The target is a BLUF domain-containing protein from the Bacteroidota/Chlorobiota group.

Target sequence: MLYALLYRSVATHPVGELSLRALTVRAAQRNKELGVTGVLLHGVHEHLPEIPGAFLQWIEGPEEAVRKLFESISDDPRHQNVETIAEGPLAKLAGTNQRLFPDWDMEAGTIGELPATLAGFLTYVRRQKRGGGWALAA

Starting minibinder: DALERYRRRARALLRRLERRGASRREIRVARQWAERFEKALERGEREGRIEEYARRILKAIEELKSLQSRDREYKALLSELARIIS

Here is the predicted structure of the unmutated complex.
């Protein structure tokens, strides 16, 4: 049974593109080892590089792994004000027992593009699948 | 000008926090945010768009307050900063 968790937070410092990529590499390796897939969205204030942005992350996988990973995430000094938007069995949150993401990765954008709710996040996922066009069979 | 007014108000805010015995953490955080907003206003002044940048900062403060819904101290501090930018 797959578990999932969606949270938001505020970056402690402004995060540049190179720093974001380095964070992606380290996080992707750790999440792969845990059997966790998902996405980390980072939104910045356009034209305000001095102002820290925000994070929104979906993680999915075995319940123990997701819960343990979130404890580590909650203690991470690179963000603050971590707030869970939704968590529970994947089927209850997303209407499917199938992972929403084939791996774990990071996307960047503006803070206004970040979904604010579970429903908004799920709409974002559907849009990405239409626009991105994964070549792999379902 | 607007930038110098902001600098004066930010210094006054920091002095008020010290007088009322705010924690070292609260003062450090206030200084960090004040400096971040000052840099954004400086860029706004250089671009001849300081009022537009002030509006952007006020919007960013509201977004940050929403994301920090459970941290009343941070929200109160951001509200103080919004007042001095206005």
């Amino acid at each position: 049974m797959l578990y999932a968790l969606l949270y938001r937070s505020v970056a402690t410092h402004p995060v540049g593109e190179l720093s974001l990529r380095a964070l992606t590499v380290r996080a992707a390796q750790r999440n792969k080892e845990l059997g966790v897939t998902g996405v980390l969205l980072h939104g910045v204030h356009e034209h305000l590089p001095e102002i820290p942005g925000a994070f929104l992350q979906w993680i999915e996988g075995p319940e123990e792994a997701v819960r343990k990973l979130f404890e580590s995430i909650s203690d991470d000094p690179r963000h603050q004000n971590v707030e869970t938007i939704a968590e529970g069995p994947l089927a209850k949150l997303a209407g499917t027992n199938q992972r929403l993401f084939p791996d774990w990765d990071m996307e960047a954008g503006t803070i206004g593009e970040l979904p604010a709710t579970l429903a908004g996040f799920l709409t974002y996922v559907r849009r990405q699948k239409r626009g991105g066009g994964w070549a792999l069979a379902a | 000008d607007a930038l110098e007014r902001y600098r004066r108000r930010a210094r006054a805010l920091l002095r008020r926090l010290e007088r009322r015995g705010a924690s070292r953490r609260e003062i450090r955080v206030a200084r960090q945010w004040a400096e971040r907003f000052e840099k954004a206003l400086e860029r706004g002044e250089r671009e001849g768009r300081i009022e537009e940048y002030a509006r952007r900062i006020l919007k960013a403060i509201e977004e940050l307050k929403s994301l920090q819904s459970r941290d009343r101290e941070y929200k109160a501090l951001l509200s103080e900063l919004a007042r001095i930018i206005s």

Every structure and binding outcome here is a computed prediction, not a measurement.

## Candidate 1

Binder A40 grazes target L48 and E50, while binder E63 hydrogen-bonds to target H45 and touches I111. Are A to R at position 40 and E to L at position 63 bad news for binding?

Yes, predicted binding falls sharply, with no reliable placement on the target. Crowding by arginine or loss of the hydrogen bond could be responsible. The starting design remains the template, the best so far.

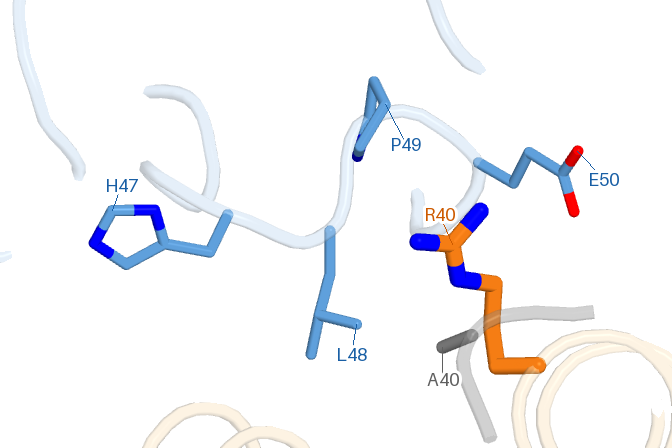
A to R at position 40 near target H47 to E50, with the old side chain gray, the new orange and target residues blue. Only one of the repeated predictions is pictured each time, with dashes for its possible hydrogen bonds; the description keeps to bonds found in a majority of the models.

## Candidate 2

Binder L67 rests against target V10. Does L to V at position 67 weaken binding?

Yes, greatly, in the prediction, and no convincing complex forms. Valine may be too short to reach, and it suits helices less well.

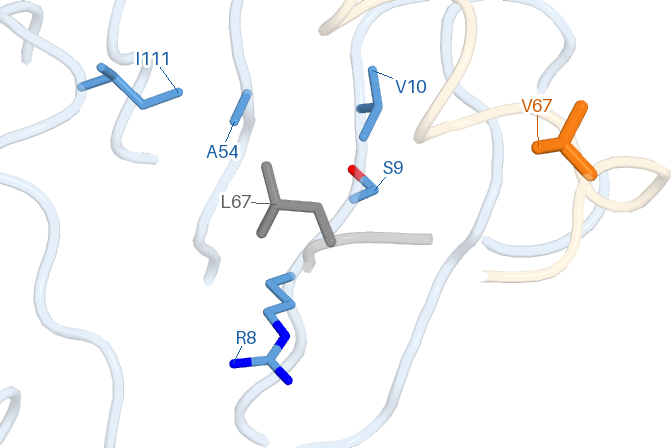
L to V at position 67, overlaid on the template's pose near target V10.

## Candidate 3

Binder Q32 has no steady partner, and binder R56 lies against target H47 and L48. Do Q to T at position 32 and R to K at position 56 improve recognition?

No, predicted recognition is far worse, and the placement is uncertain. Threonine may strain the helix, or lysine may replace arginine poorly.

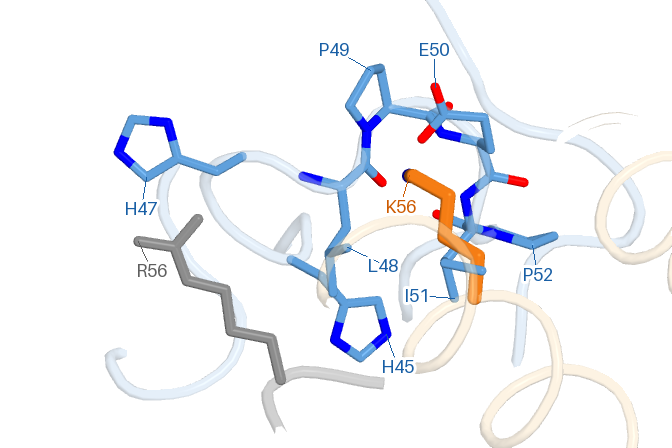
R to K at position 56, overlaid on the template's pose near target H47 and L48.

## Candidate 4

Binder L67 touches target V10, and binder D71 hydrogen-bonds to target N81. Are L to K at position 67 and D to A at position 71 favourable?

No, they are predicted to be very unfavourable, leaving no dependable pose. A charge beside a nonpolar surface is a plausible cause.

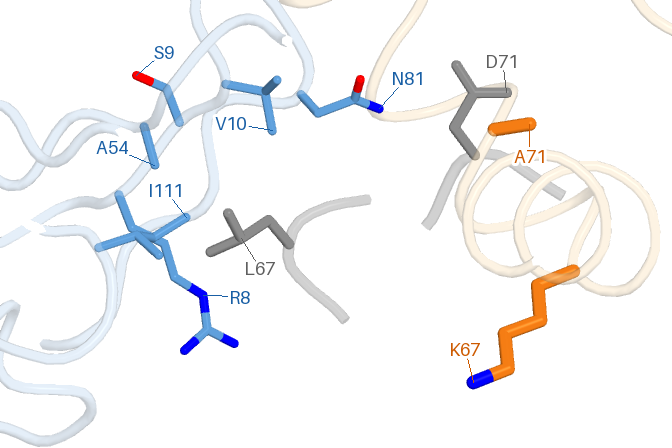
L to K at position 67 and D to A at position 71, overlaid on the template's pose near target V10 and N81.

## Candidate 5

Binder A40 skims target L48 and E50, and binder R56 meets target H47 and L48. Do A to G at position 40 and R to K at position 56 favour binding or disfavour it?

They strongly disfavour modelled binding, and no clear arrangement emerges. The recurring lysine is suspect, but glycine could also loosen the helix.

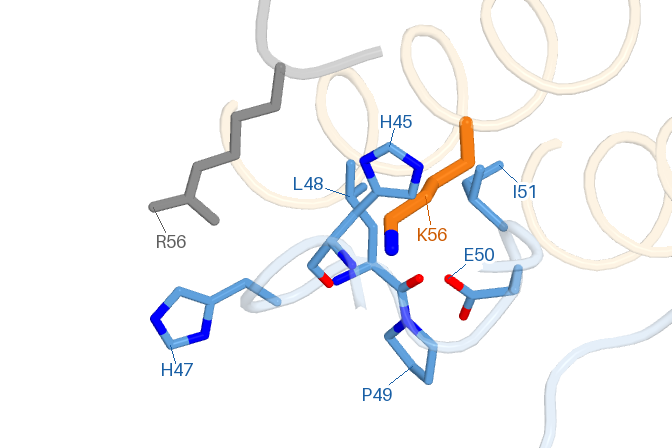
R to K at position 56, overlaid on the template's pose near target H47 and L48.

## Candidate 6

Binder R43 hydrogen-bonds to the target's H47 backbone, touches P49 and forms a salt bridge with E50. Is R to F at position 43 bad news?

Yes, predicted binding is far worse, with no trustworthy pose. Phenylalanine can make neither polar link, which this template may depend on.

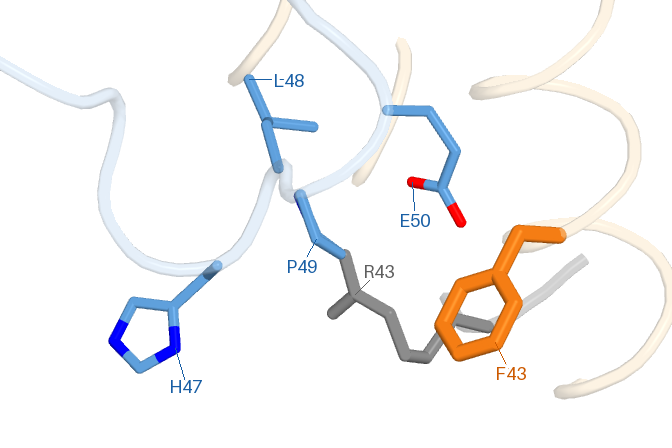
R to F at position 43 near target H47, P49 and E50.

## Candidate 7

Binder R36 hydrogen-bonds to the target's T12 backbone and leans on P52. Does R to H at position 36 weaken binding?

No, it greatly strengthens predicted binding, and this becomes the template. H36 keeps both contacts and adds target H13. The compact ring probably fits this loop better than a long, flexible chain.

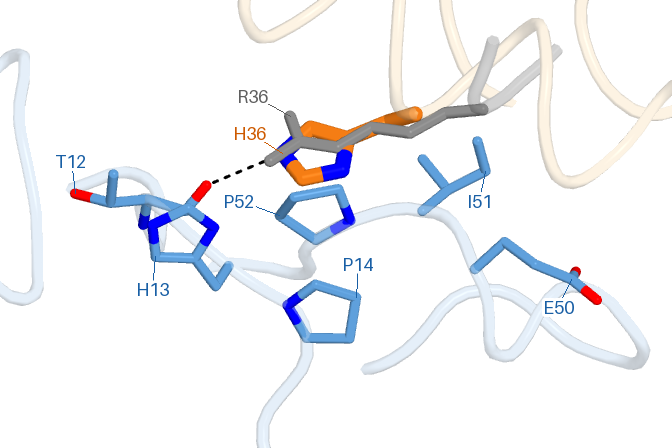
R to H at position 36 near target T12, H13 and P52.

## Candidate 8

Binder R56 hydrogen-bonds to the target's H47 backbone and touches L48. Binder E63 meets target H45 and I111, and binder R70 pairs with target E83. Do R to T at position 56, E to W at position 63 and R to H at position 70 improve recognition?

No, computed recognition worsens. W63 lies against target A54, I111 and L114, but the hydrogen bonds to H45 and H47 and the salt bridge to E83 disappear. The added packing seemingly cannot repay those losses.

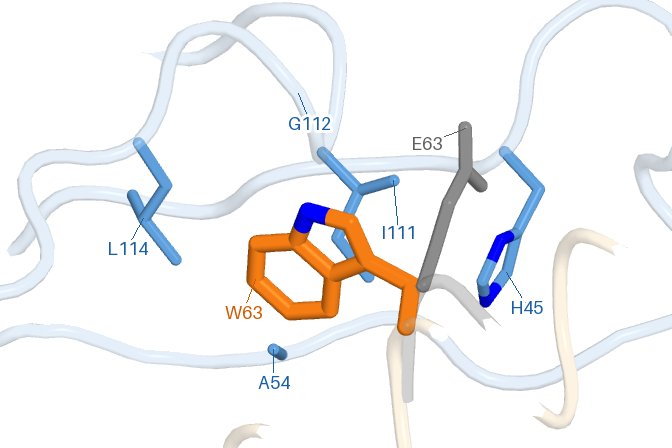
E to W at position 63 near target H45, A54, I111 and L114.

## Candidate 9

Binder A40 touches target E50, binder S69 grazes target N81 and E83, and binder Y74 meets target N81. Are A to V at position 40, S to P at position 69 and Y to F at position 74 favourable?

Yes, predicted binding improves greatly, and all three enter the template. V40 adds target L48 and I51, F74 adds target V10, and binder W33 gains a hydrogen bond to target Q80. P69 makes little contact but may stiffen its loop. No single substitution can take the credit.

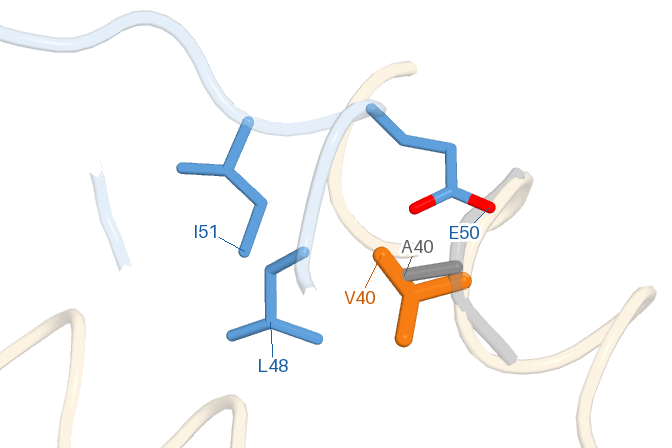
A to V at position 40 near target L48, E50 and I51.

## Candidate 10

Binder L64 sits against target V10 and H45. Does L to Q at position 64 favour binding or disfavour it?

It strongly disfavours predicted binding. The binder shifts, Q64 trades target V10 for I111, and hydrogen bonds to target R8, H45 and Q80 vanish elsewhere. Leucine's nonpolar packing probably holds the interface in register.

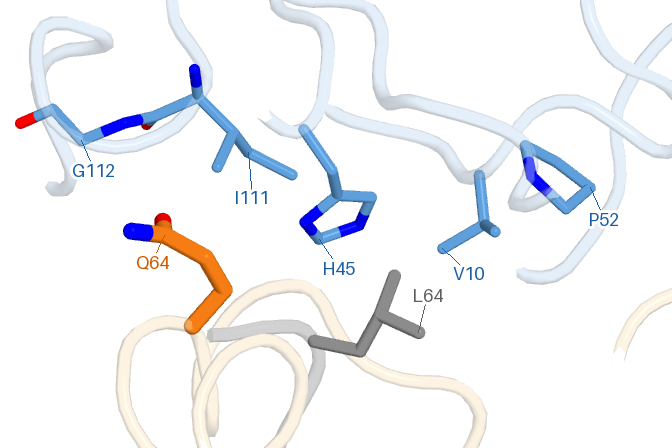
L to Q at position 64 near target V10, H45 and I111.

## Candidate 11

Binder L67 touches target I111 and makes a backbone hydrogen bond with R8, while binder D71 hydrogen-bonds to target N81. Are L to F at position 67 and D to A at position 71 bad news?

No, they are good news for predicted binding, and both join the template. F67 nestles against target R8, A54, F55, I111 and L114, while A71 touches target N81 without the hydrogen bond. The ring filling a largely nonpolar patch is the likelier cause, though it is not tested alone.

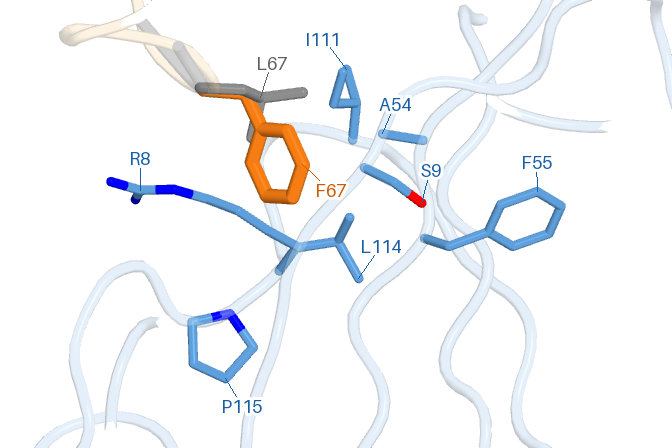
L to F at position 67 near target R8, A54, F55, I111 and L114.

## Candidate 12

Binder V40 contacts target L48, E50 and I51. Does V to A at position 40 weaken binding?

No, modelled binding looks about the same, and the template keeps valine. A40 retains only target E50, but binder R43 and R56 gain contacts that may compensate. Candidate 9's gain may therefore owe more to its other substitutions.

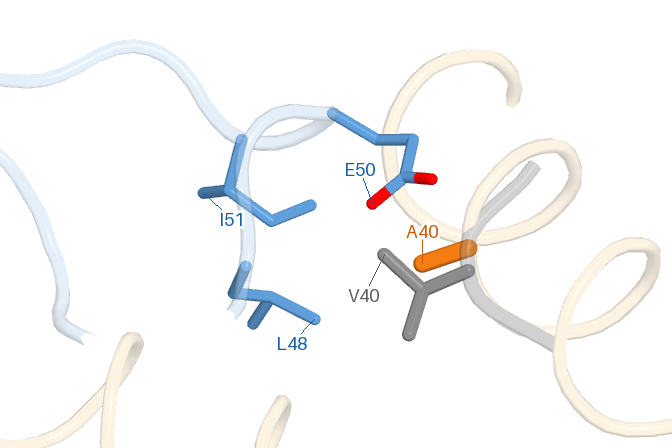
V to A at position 40 near target L48, E50 and I51.

## Candidate 13

Binder K39 touches target E50, binder F67 fills the patch around target F55, and binder R70 pairs with target E83. Do K to N at position 39, F to V at position 67 and R to P at position 70 improve recognition?

No, predicted recognition is far worse. N39 still touches target E50, but V67 loses target R8, F55 and L114, and P70 forfeits the salt bridge. Valine's earlier failure points to position 67, though proline may contribute.

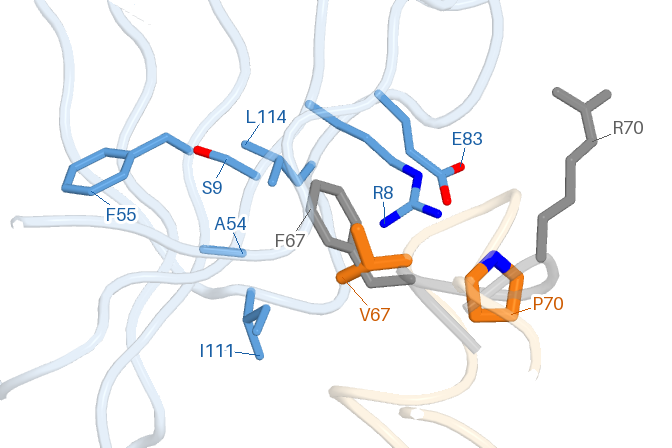
F to V at position 67 and R to P at position 70 near target F55, E83 and L114.

## Candidate 14

Binder R56 touches target L48, binder Q68 meets target V10 and hydrogen-bonds to N81, and binder A71 also touches N81. Are R to G at position 56, Q to E at position 68 and A to F at position 71 favourable?

They are roughly neutral in the prediction, so the template stands. G56 nearly loses contact, E68 gives up the hydrogen bond and sits near the like charge of target E83, and F71 adds packing on E83. Gains and losses may cancel.

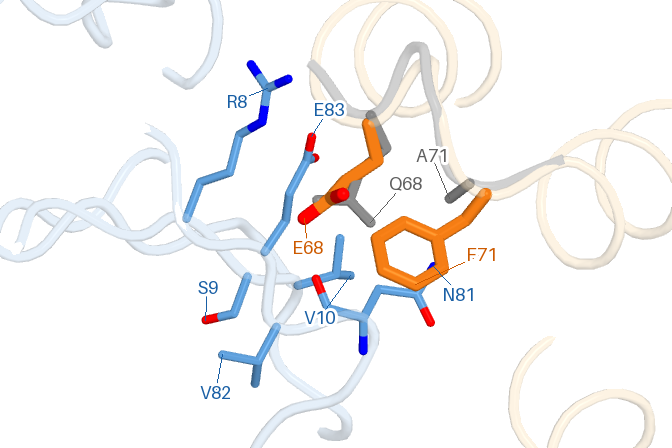
Q to E at position 68 and A to F at position 71 near target V10, N81 and E83.

## Candidate 15

Binder Q32 brushes target H13, and binder R43 links to target H47 and E50. Do Q to M at position 32 and R to Y at position 43 favour binding or disfavour it?

Neither, the prediction suggests, and the template stays. Y43 has no steady partner, but M32 reaches target T12, binder Y53 meets target L48, and binder R56 hydrogen-bonds to the target's H47 backbone. These gains, or a sturdier template, may explain the contrast with candidate 6.

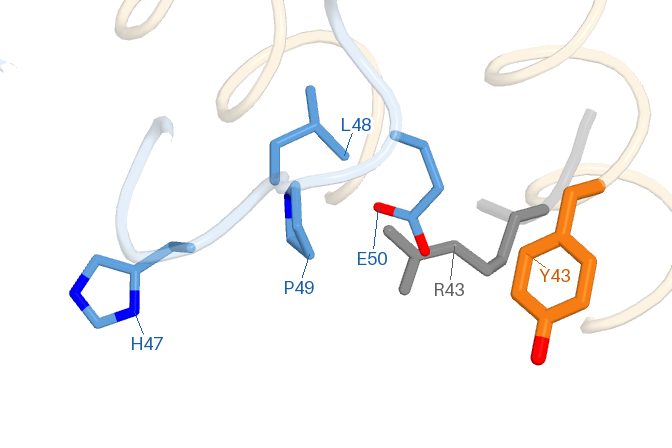
R to Y at position 43 near target H47 and E50.

## Candidate 16

Binder H36 hydrogen-bonds to the target's T12 backbone and touches H13 and P52. Is H to Q at position 36 bad news?

Yes, expected binding declines. Q36 keeps only target P52, and binder W33 loses its hydrogen bond to target Q80. Polarity alone apparently cannot replace the ring's shape.

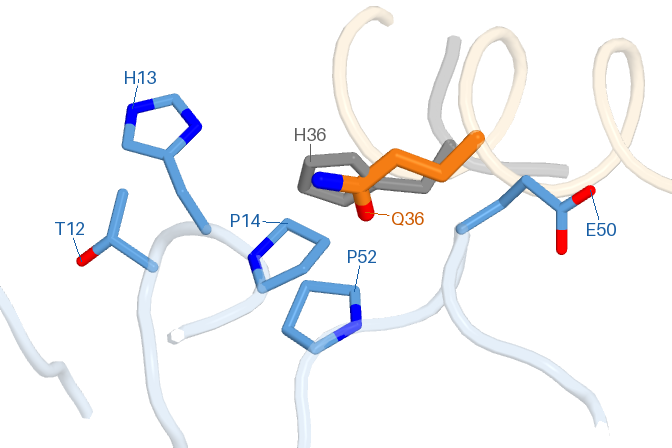
H to Q at position 36 near target T12, H13 and P52.

## Candidate 17

Binder R70 forms a salt bridge with target E83, close to the target's positive R8. Does R to K at position 70 weaken binding?

No, predicted binding is about the same, and the template keeps arginine. K70 preserves the salt bridge, suggesting that either positive side chain serves.

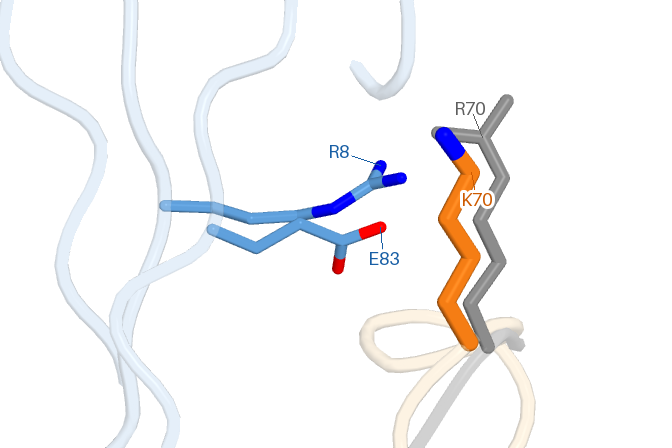
R to K at position 70 near target R8 and E83.

## What the target wants

Candidate 11 is the best design, predicted to bind far better than the start, with a confidently modelled interface. It carries H36, V40, F67, P69, A71 and F74.

Final sequence: DALERYRRRARALLRRLERRGASRREIRVARQWAEHFEKVLERGEREGRIEEYARRILKAIEELKSFQPRAREFKALLSELARIIS

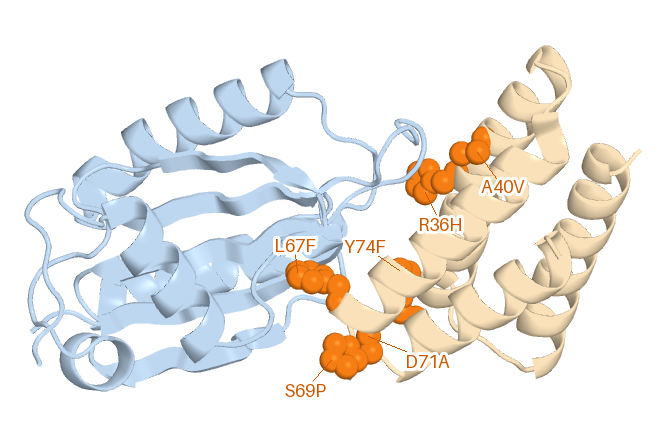
The final complex, with the target pale blue, the binder pale orange and side chains that differ from the start as orange spheres.

The predictions favour a nonpolar centre, with binder L64 against target V10 and H45, and an aromatic ring at position 67 against target A54, F55, I111 and L114. Beside the target's T12 and H13, they prefer histidine at binder position 36 to arginine or glutamine. Binder P69, A71 and F74 belong to improving combinations, but their separate worth is unknown.

The edges look more forgiving in the improved binder. Position 40 accepts alanine or valine, and position 70 accepts arginine or lysine opposite target E83. Binder R43 and R56 can each be replaced alongside other substitutions, although the starting design appears to need R43.

The predictions argue against glutamine at position 64 and valine, or probably lysine, at position 67. They also suggest keeping binder E63's hydrogen bond to target H45, though E63 is only ever replaced in combination.